The target is a DUF1292 domain-containing protein from an unclassified Bacillus, and the binder is an antibody Fv, with each chain numbered sequentially as shown.

Target: MKTKVFFHTRDKANSNWTNAILTFYQLPSVGEFVFHGSETHRVESVIQIPEEEDSEYIAEVFAVRVPDSDVYEEMDYQYRVKKE

Starting binder: VH: EVQLQESGPSLVKPSQTLSLTCSVTGDSVTSASWSWIRKFPGNKLEYMGYINTAEITVYHPSLKSRISITRDTSKNQYYLQLNSVTTEDTATYYCARRHKGYWGQGTSVTVSS VL: DIVLTQSPATLSVTPGDSVSLSCRASQSVWNYLHWYQQKSHESPRLLIKYASKSVSGIPSRFSGSGSGTDFTLSINSVETEDFGMYFCQQLYQIPFTFGGGTKLEIK

The structures and binding effects described here are all computed, not measured, and would need experiments to confirm them.

## Round 1: heavy-chain Y50T, light-chain Q93Y

Problem: Heavy-chain Tyr50 sits in CDR-H2 and light-chain Gln93 in CDR-L3. Is the variant carrying Y50T and Q93Y predicted to hold onto the target as well as the starting design, which is the current lead?

Solution: No, it is predicted to hold on far less well, so the starting design stays the lead. Heavy-chain Tyr50 hydrogen-bonds to the target's His8 and Glu60 and also packs against Glu60. Light-chain Gln93 makes only slight contact with the target's Asn19. The model can't place the variant reliably, so its new contacts can't be read. Threonine is much smaller than tyrosine and probably can't cover the same ground, but the two mutations are not separated here.

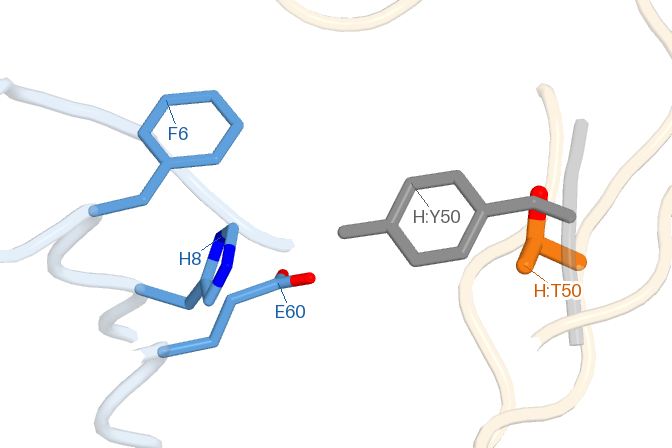
Heavy-chain Y50T, with the old side chain in gray, the new one in orange, and target residues Phe6, His8 and Glu60 in blue. Throughout, dashed lines are the polar contacts of just the one model drawn; some don't hold up in repeat predictions, and the text doesn't count them.

## Round 2: heavy-chain R98D, light-chain W30D and K53E

Problem: Assume R98D in CDR-H3, W30D in CDR-L1 and K53E in CDR-L2 are introduced together. Is binding to the target predicted to drop?

Solution: Yes, it's predicted to drop by a large margin, and the current lead is unchanged. In the lead, heavy-chain Arg98 forms a salt bridge with the target's Glu60 and a hydrogen bond to its Tyr57, while light-chain Lys53 forms a salt bridge with Glu56. Light-chain Trp30 has no steady contact. Two of the mutations swap a positive charge for a negative one opposite an acidic target residue, so repulsion is a likely cause. The variant has no dependable modelled pose to check this against.

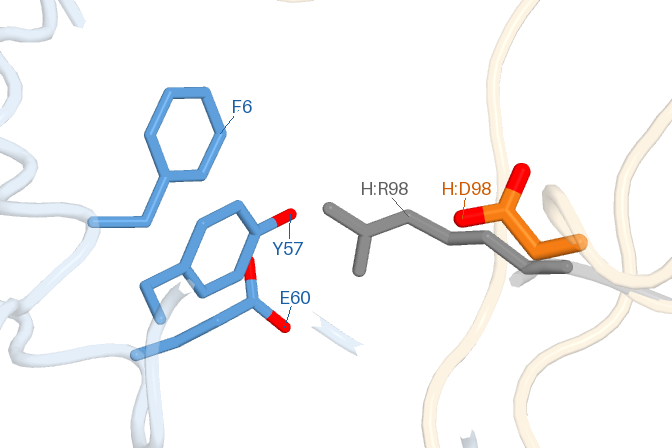
Heavy-chain R98D laid onto the earlier design's pose, near target residues Phe6, Tyr57 and Glu60.

## Round 3: light-chain K49N and I94L

Problem: Light-chain Lys49 is a framework residue beside CDR-L2, and Ile94 is in CDR-L3. Do K49N and I94L reduce predicted binding to the target?

Solution: No, they are predicted to increase it, and this variant becomes the current lead. That isn't obvious from the contacts. Lys49 loses its salt bridge with the target's Asp54, and Asn49 only grazes that residue. Leu94 keeps the backbone hydrogen bond to Asn19 but no longer packs on Phe6 or Asn19. The one gain is light-chain Trp30 packing on Ile21. The listed contacts don't account for the improvement, and the two mutations can't be credited separately.

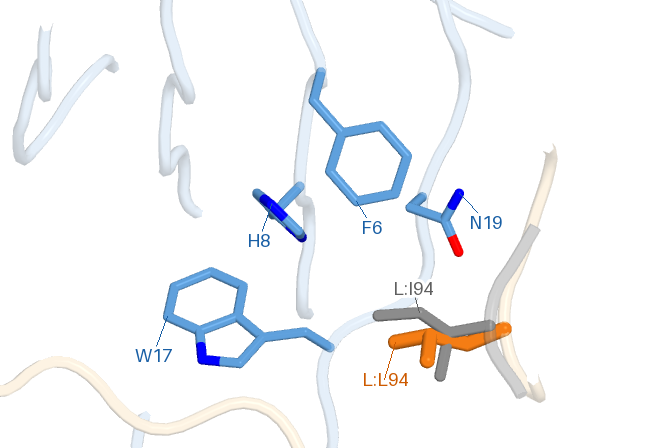
Light-chain I94L, with target residues Phe6, His8, Trp17 and Asn19.

## Round 4: heavy-chain S33D and H99Y

Problem: If S33D in CDR-H1 and H99Y in CDR-H3 were made, would you call the result a stronger or weaker predicted binder?

Solution: Neither; it is predicted to be comparable to the current lead, which is kept. Heavy-chain His99 packs on the target's Glu53. Tyr99 does that and also packs on Ile49 and Tyr57, with a hydrogen bond to Tyr57. Heavy-chain Lys100 gains a salt bridge with Asp54. On the other side, Asp33 puts a negative charge near Glu60, where Ser33 made only slight contact. Heavy-chain Asn52 loses its hydrogen bond to Glu60, and light-chain Tyr50 loses its bond to the backbone of Glu56. The gains and losses may roughly cancel.

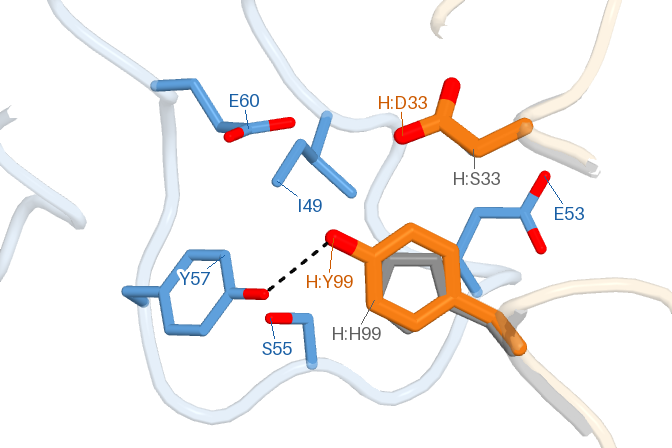
Heavy-chain H99Y and S33D, with target residues Ile49, Glu53, Ser55, Tyr57 and Glu60.

## Round 5: heavy-chain Y59H, light-chain Y32R

Problem: Relative to the current lead, would Y59H in CDR-H2 and Y32R in CDR-L1 be expected to raise or lower binding to the target?

Solution: Lower it, most likely, and by a lot; the lead stays. Heavy-chain Tyr59 has no steady target contact to lose. Light-chain Tyr32 has more at stake, since it packs on the target's Ile21, Glu56 and Tyr57. The variant can't be placed with confidence. One plausible reason is that arginine, charged and not aromatic, is a poor replacement beside Ile21 and Tyr57, though Y59H may contribute too.

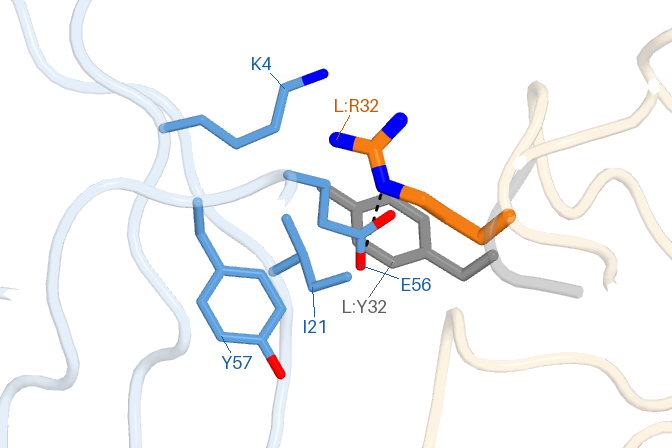
Light-chain Y32R, with target residues Lys4, Ile21, Glu56 and Tyr57.

## Round 6: heavy-chain H99P, light-chain Y32N

Problem: Do H99P in CDR-H3 and Y32N in CDR-L1 disrupt the binder's predicted association with the target?

Solution: Yes, association is predicted to be badly disrupted, and neither mutation is carried forward. In the lead, heavy-chain His99 packs on the target's Glu53, and light-chain Tyr32 covers Ile21, Glu56 and Tyr57. Asparagine is smaller and more polar than tyrosine, so it probably leaves much of that surface uncovered. Proline may also disturb the CDR-H3 loop, as it is unusually rigid. With no reliable modelled pose, the two effects can't be told apart.

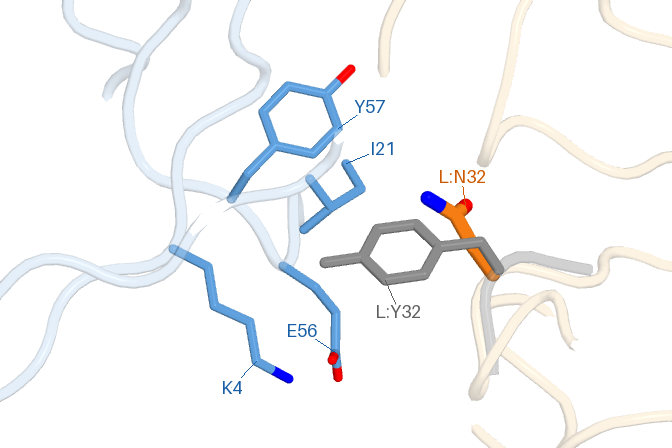
Light-chain Y32N laid onto the earlier design's pose, near target residues Lys4, Ile21, Glu56 and Tyr57.

## Round 7: heavy-chain Y50I, light-chain Y50W

Problem: Both chains have a tyrosine at position 50, in CDR-H2 and CDR-L2. Does the variant with heavy-chain Y50I and light-chain Y50W still hold onto the target as well as before, by prediction?

Solution: No, it is predicted to hold on far less well, and the current lead remains. Heavy-chain Tyr50 hydrogen-bonds to the target's His8 and Glu60, which isoleucine's side chain cannot do. Light-chain Tyr50 packs on Ser55 and Glu56 and hydrogen-bonds to the backbone of Glu56. Tryptophan is aromatic but bulkier, and may not fit the same space. No trustworthy pose is available to show which change matters more.

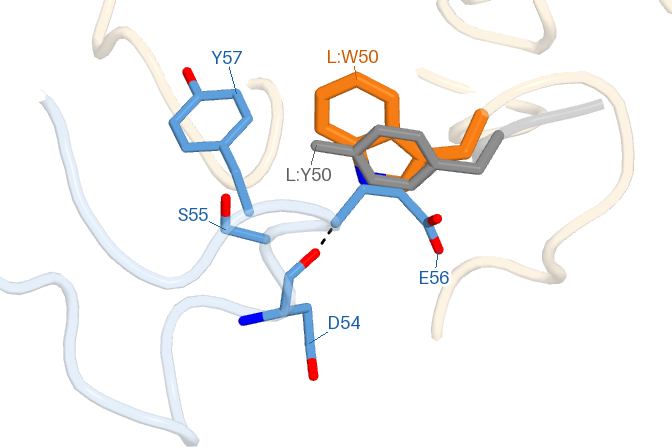
Light-chain Y50W, with target residues Asp54, Ser55, Glu56 and Tyr57.

## Round 8: heavy-chain S31A, light-chain N49Q and F96L

Problem: Assume S31A in CDR-H1, N49Q in the light-chain framework and F96L in CDR-L3 were introduced. Is binding to the target predicted to drop?

Solution: Yes, it is predicted to drop sharply, so the lead is unchanged. Heavy-chain position 31 has no steady contact before or after, and light-chain position 49 only brushes the target's Asp54 either way. Light-chain Phe96 differs: it packs on Phe6, and Leu96 does not. Losing that aromatic pairing is a reasonable suspect. Contacts also vanish elsewhere, from heavy-chain Asn52 to Glu60, heavy-chain Val58 to His8 and light-chain Trp30 to Ile21, so F96L isn't proven to be the cause.

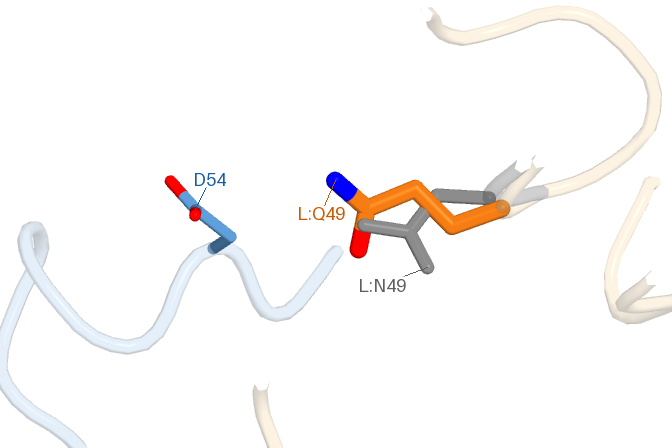
Light-chain N49Q beside target residue Asp54.

## Round 9: heavy-chain S33D and H99Y, light-chain Q93L

Problem: The round 4 pair returns, now with Q93L in CDR-L3. Do S33D, H99Y and Q93L reduce predicted binding to the target?

Solution: No, they are predicted to increase it, and all three join the current lead. Heavy-chain Tyr99 packs on the target's Ile49, Glu53, Ser55 and Tyr57, and hydrogen-bonds to Tyr57. Light-chain Leu93 packs on Asn19, which Gln93 barely met, and neighboring Leu94 now packs on Phe6. Asp33 is still close to like-charged Glu60. The heavy-chain pair alone was predicted to be level, so the comparison points to Q93L as the helpful addition, at least alongside that pair. Its larger nonpolar contact is a likely reason.

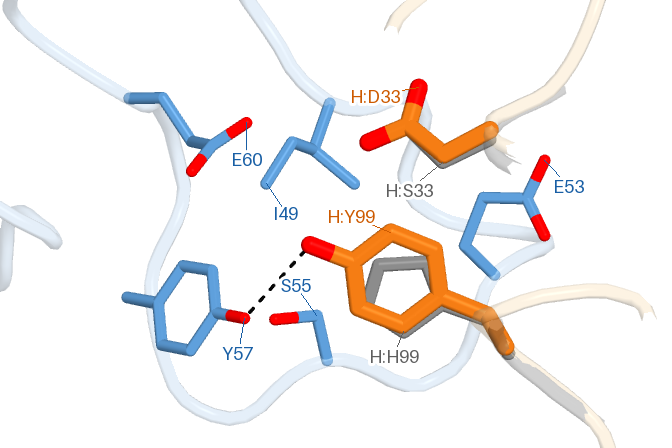
Heavy-chain H99Y and S33D, with target residues Ile49, Glu53, Ser55, Tyr57 and Glu60.

## Round 10: heavy-chain Y99M, light-chain N49K

Problem: If Y99M in CDR-H3 and N49K in the light-chain framework were made, would you call the result a stronger or weaker predicted binder?

Solution: Weaker, by a large predicted margin; the lead stays. Light-chain Lys49 regains a salt bridge with the target's Asp54, yet that doesn't rescue the variant. Heavy-chain Met99 still packs on Ile49, Glu53 and Tyr57, but loses the packing on Ser55 and the hydrogen bond to Tyr57. Methionine lacks tyrosine's hydroxyl and ring, which may matter here. Even so, the visible losses look small for so large a drop.

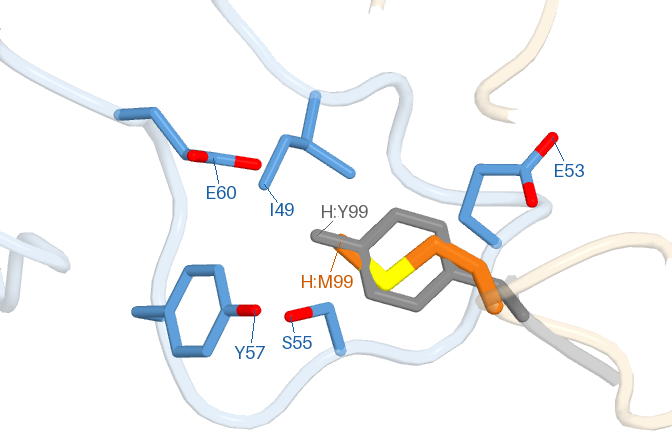
Heavy-chain Y99M, with target residues Ile49, Glu53, Ser55, Tyr57 and Glu60.

## Round 11: heavy-chain V58L, light-chain L94V

Problem: Relative to the current lead, would V58L in CDR-H2 and L94V in CDR-L3 be expected to raise or lower binding to the target?

Solution: Lower it, most likely, and heavily; neither mutation is kept. Heavy-chain Leu58 keeps Val58's packing on the target's His8 and Phe62 and adds Trp17. Light-chain Val94 keeps its backbone hydrogen bond to Asn19 and packing there, but loses Phe6. Elsewhere, heavy-chain Tyr50 loses its hydrogen bond to His8, and Tyr99 stops packing on Tyr57. Both mutations are small changes between nonpolar residues, and the contacts don't clearly explain the size of the drop.

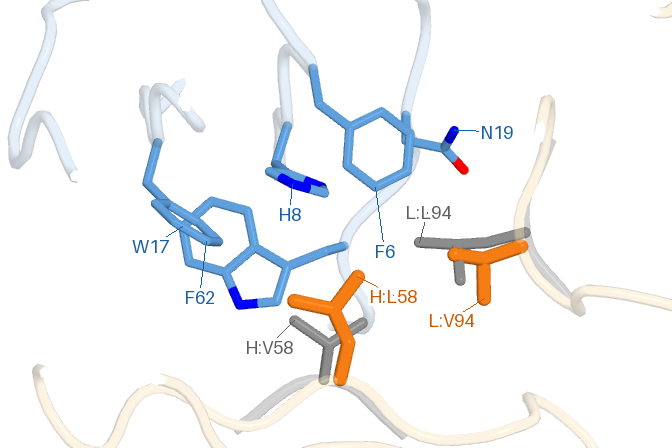
Heavy-chain V58L and light-chain L94V, with target residues Phe6, His8, Trp17, Asn19 and Phe62.

## Round 12: heavy-chain R98L, light-chain Y32R and L93V

Problem: Do R98L in CDR-H3, Y32R in CDR-L1 and L93V in CDR-L3 disrupt the binder's predicted association with the target?

Solution: Yes, association is predicted to be severely disrupted, and the lead is unchanged. Heavy-chain Arg98 bonds to the target's Tyr57 and Glu60, light-chain Tyr32 packs on Ile21, Glu56 and Tyr57, and light-chain Leu93 packs on Asn19. Leucine at position 98 has no charge to pair with Glu60, a likely cost. All three positions make contacts in the lead, and without a reliable variant pose the blame can't be divided.

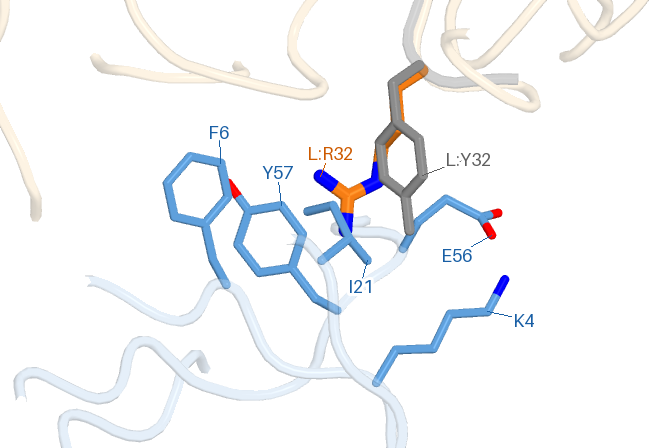
Light-chain Y32R laid onto the earlier design's pose, near target residues Lys4, Phe6, Ile21, Glu56 and Tyr57.

## Round 13: heavy-chain N52T, light-chain W30E

Problem: Does the variant with N52T in CDR-H2 and W30E in CDR-L1 still hold onto the target as well as before, by prediction?

Solution: Yes, and even better by prediction, so it becomes the current lead. Heavy-chain Asn52 only skims the target's Ile47, Glu60 and Phe62, while Thr52 packs on Ile47 and Phe62. Threonine's methyl group probably suits these nonpolar neighbors better than asparagine's amide. Nearby, heavy-chain Ile56 and Val58 now pack on Trp17, and Thr57 forms a backbone hydrogen bond to it. Tyr50's packing on Glu60 and Val58's on His8 are lost. Light-chain position 30 has no steady contact before or after, but its share in the gain remains untested.

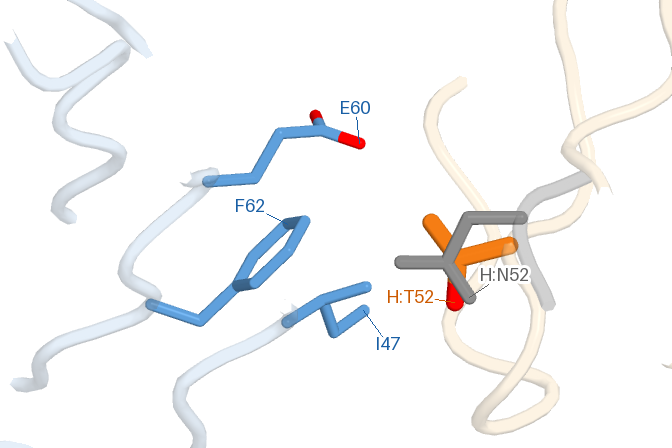
Heavy-chain N52T, with target residues Ile47, Glu60 and Phe62.

## Round 14: heavy-chain I56T, light-chain Y32L and Y50L

Problem: Assume I56T in CDR-H2, Y32L in CDR-L1 and Y50L in CDR-L2 were introduced. Is binding to the target predicted to drop?

Solution: Yes, it is predicted to drop, and the lead stays. Heavy-chain Thr56 still packs on the target's Trp17 and Phe62. Light-chain Leu32 keeps Ile21 and Glu56 but loses Tyr57. Light-chain Leu50 keeps Glu56 but loses Ser55 and the hydrogen bond to Glu56's backbone. New contacts appear, including a salt bridge from light-chain Glu30 to Lys4, but don't make up the difference. Replacing two tyrosines with leucine, which has neither ring nor hydroxyl, is a plausible cause.

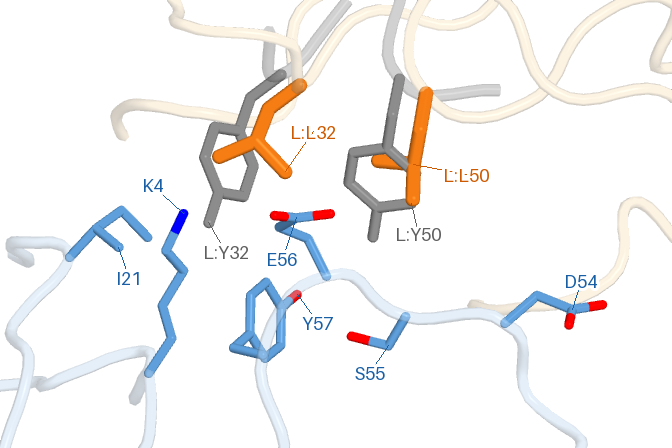
Light-chain Y32L and Y50L, with target residues Lys4, Ile21, Asp54, Ser55, Glu56 and Tyr57.

## Round 15: heavy-chain I56L, light-chain Y32L

Problem: Do I56L in CDR-H2 and Y32L in CDR-L1 reduce predicted binding to the target?

Solution: Yes, they are predicted to reduce it, and the lead is kept. Light-chain Leu32 again loses the target's Tyr57 while keeping Ile21 and Glu56. Heavy-chain Leu56 holds Phe62 but loses Trp17, and Thr57 and Val58 lose their contacts with Trp17 too. Light-chain Glu30 again pairs with Lys4, without rescuing the variant. The loosened grip on Trp17 and the missing aromatic ring at position 32 may both contribute.

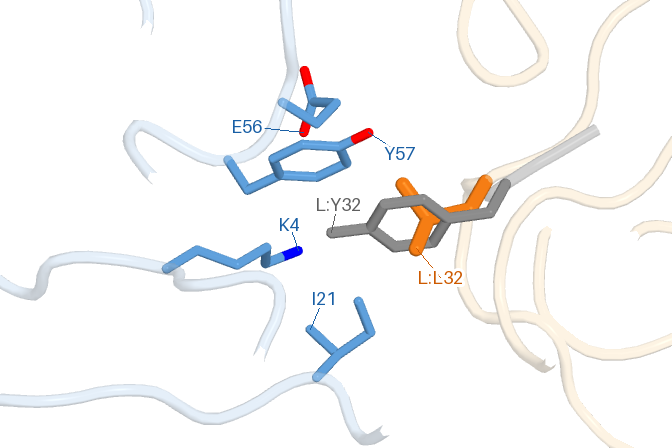
Light-chain Y32L, with target residues Lys4, Ile21, Glu56 and Tyr57.

## Round 16: heavy-chain S31D, light-chain L94N

Problem: If S31D in CDR-H1 and L94N in CDR-L3 were made, would you call the result a stronger or weaker predicted binder?

Solution: Neither; it is predicted to be comparable to the current lead, which is retained. Light-chain Asn94 keeps the backbone hydrogen bond to the target's Asn19 but gives up packing on Phe6 and Asn19. Heavy-chain Ser31 only touches Glu53 lightly, and Asp31 has no steady contact. Val58 loses Trp17 and Tyr99 loses Ser55, while Tyr50 regains packing on Glu60. The surviving backbone bond may help explain why so little changes.

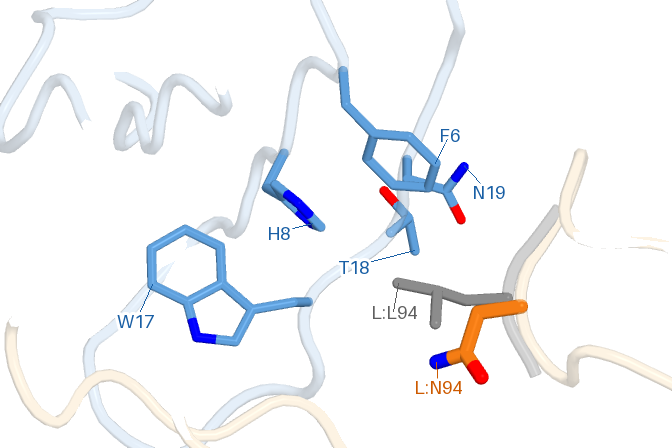
Light-chain L94N, with target residues Phe6, His8, Trp17, Thr18 and Asn19.

## The final design

The overall best is the round 13 variant, predicted to bind far better than the starting design. It carries heavy-chain S33D, N52T and H99Y, and light-chain W30E, K49N, Q93L and I94L.

Final binder: VH: EVQLQESGPSLVKPSQTLSLTCSVTGDSVTSADWSWIRKFPGNKLEYMGYITTAEITVYHPSLKSRISITRDTSKNQYYLQLNSVTTEDTATYYCARRYKGYWGQGTSVTVSS VL: DIVLTQSPATLSVTPGDSVSLSCRASQSVENYLHWYQQKSHESPRLLINYASKSVSGIPSRFSGSGSGTDFTLSINSVETEDFGMYFCQQLYLLPFTFGGGTKLEIK

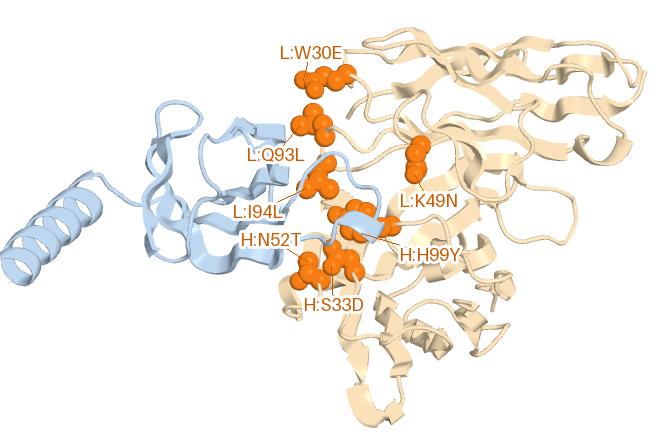
The whole final complex, with the target in pale blue, the binder in pale orange, and side chains that differ from the start shown as orange spheres.

## What this target wants from a binder

The predictions favor positive charge facing the target's acidic residues. Heavy-chain Arg98 pairs with Glu60, and both replacements, aspartate and leucine, came with large predicted drops, though always in company. Heavy-chain Arg97 and Lys100 and light-chain Lys53 make similar pairings. Not every such bond pays, though: light-chain Lys49 was lost in an improved variant, and restoring it didn't rescue another.

They also favor keeping the tyrosines. At light-chain position 32, arginine, asparagine and leucine all appeared in weaker predicted variants. The same holds for threonine and isoleucine at heavy-chain position 50, and for tryptophan and leucine at light-chain position 50. At heavy-chain position 99, tyrosine makes broad contact, while proline and methionine appeared in variants that fell sharply.

The nonpolar patches call for side chains that fit. Leucine at light-chain position 93 has the clearest support of any single change. Heavy-chain Thr52 and Ile56 suit the area around Ile47, Trp17 and Phe62, and light-chain Phe96 suits Phe6, though each was tested only alongside other mutations. Light-chain position 94 looks more tolerant, since asparagine left predicted binding level.

What the predictions advise against is acidic residues in place of the key positive charges, and trimming the contact tyrosines. Heavy-chain Asp33 is tolerated near Glu60, but that is no evidence that negative charge helps there.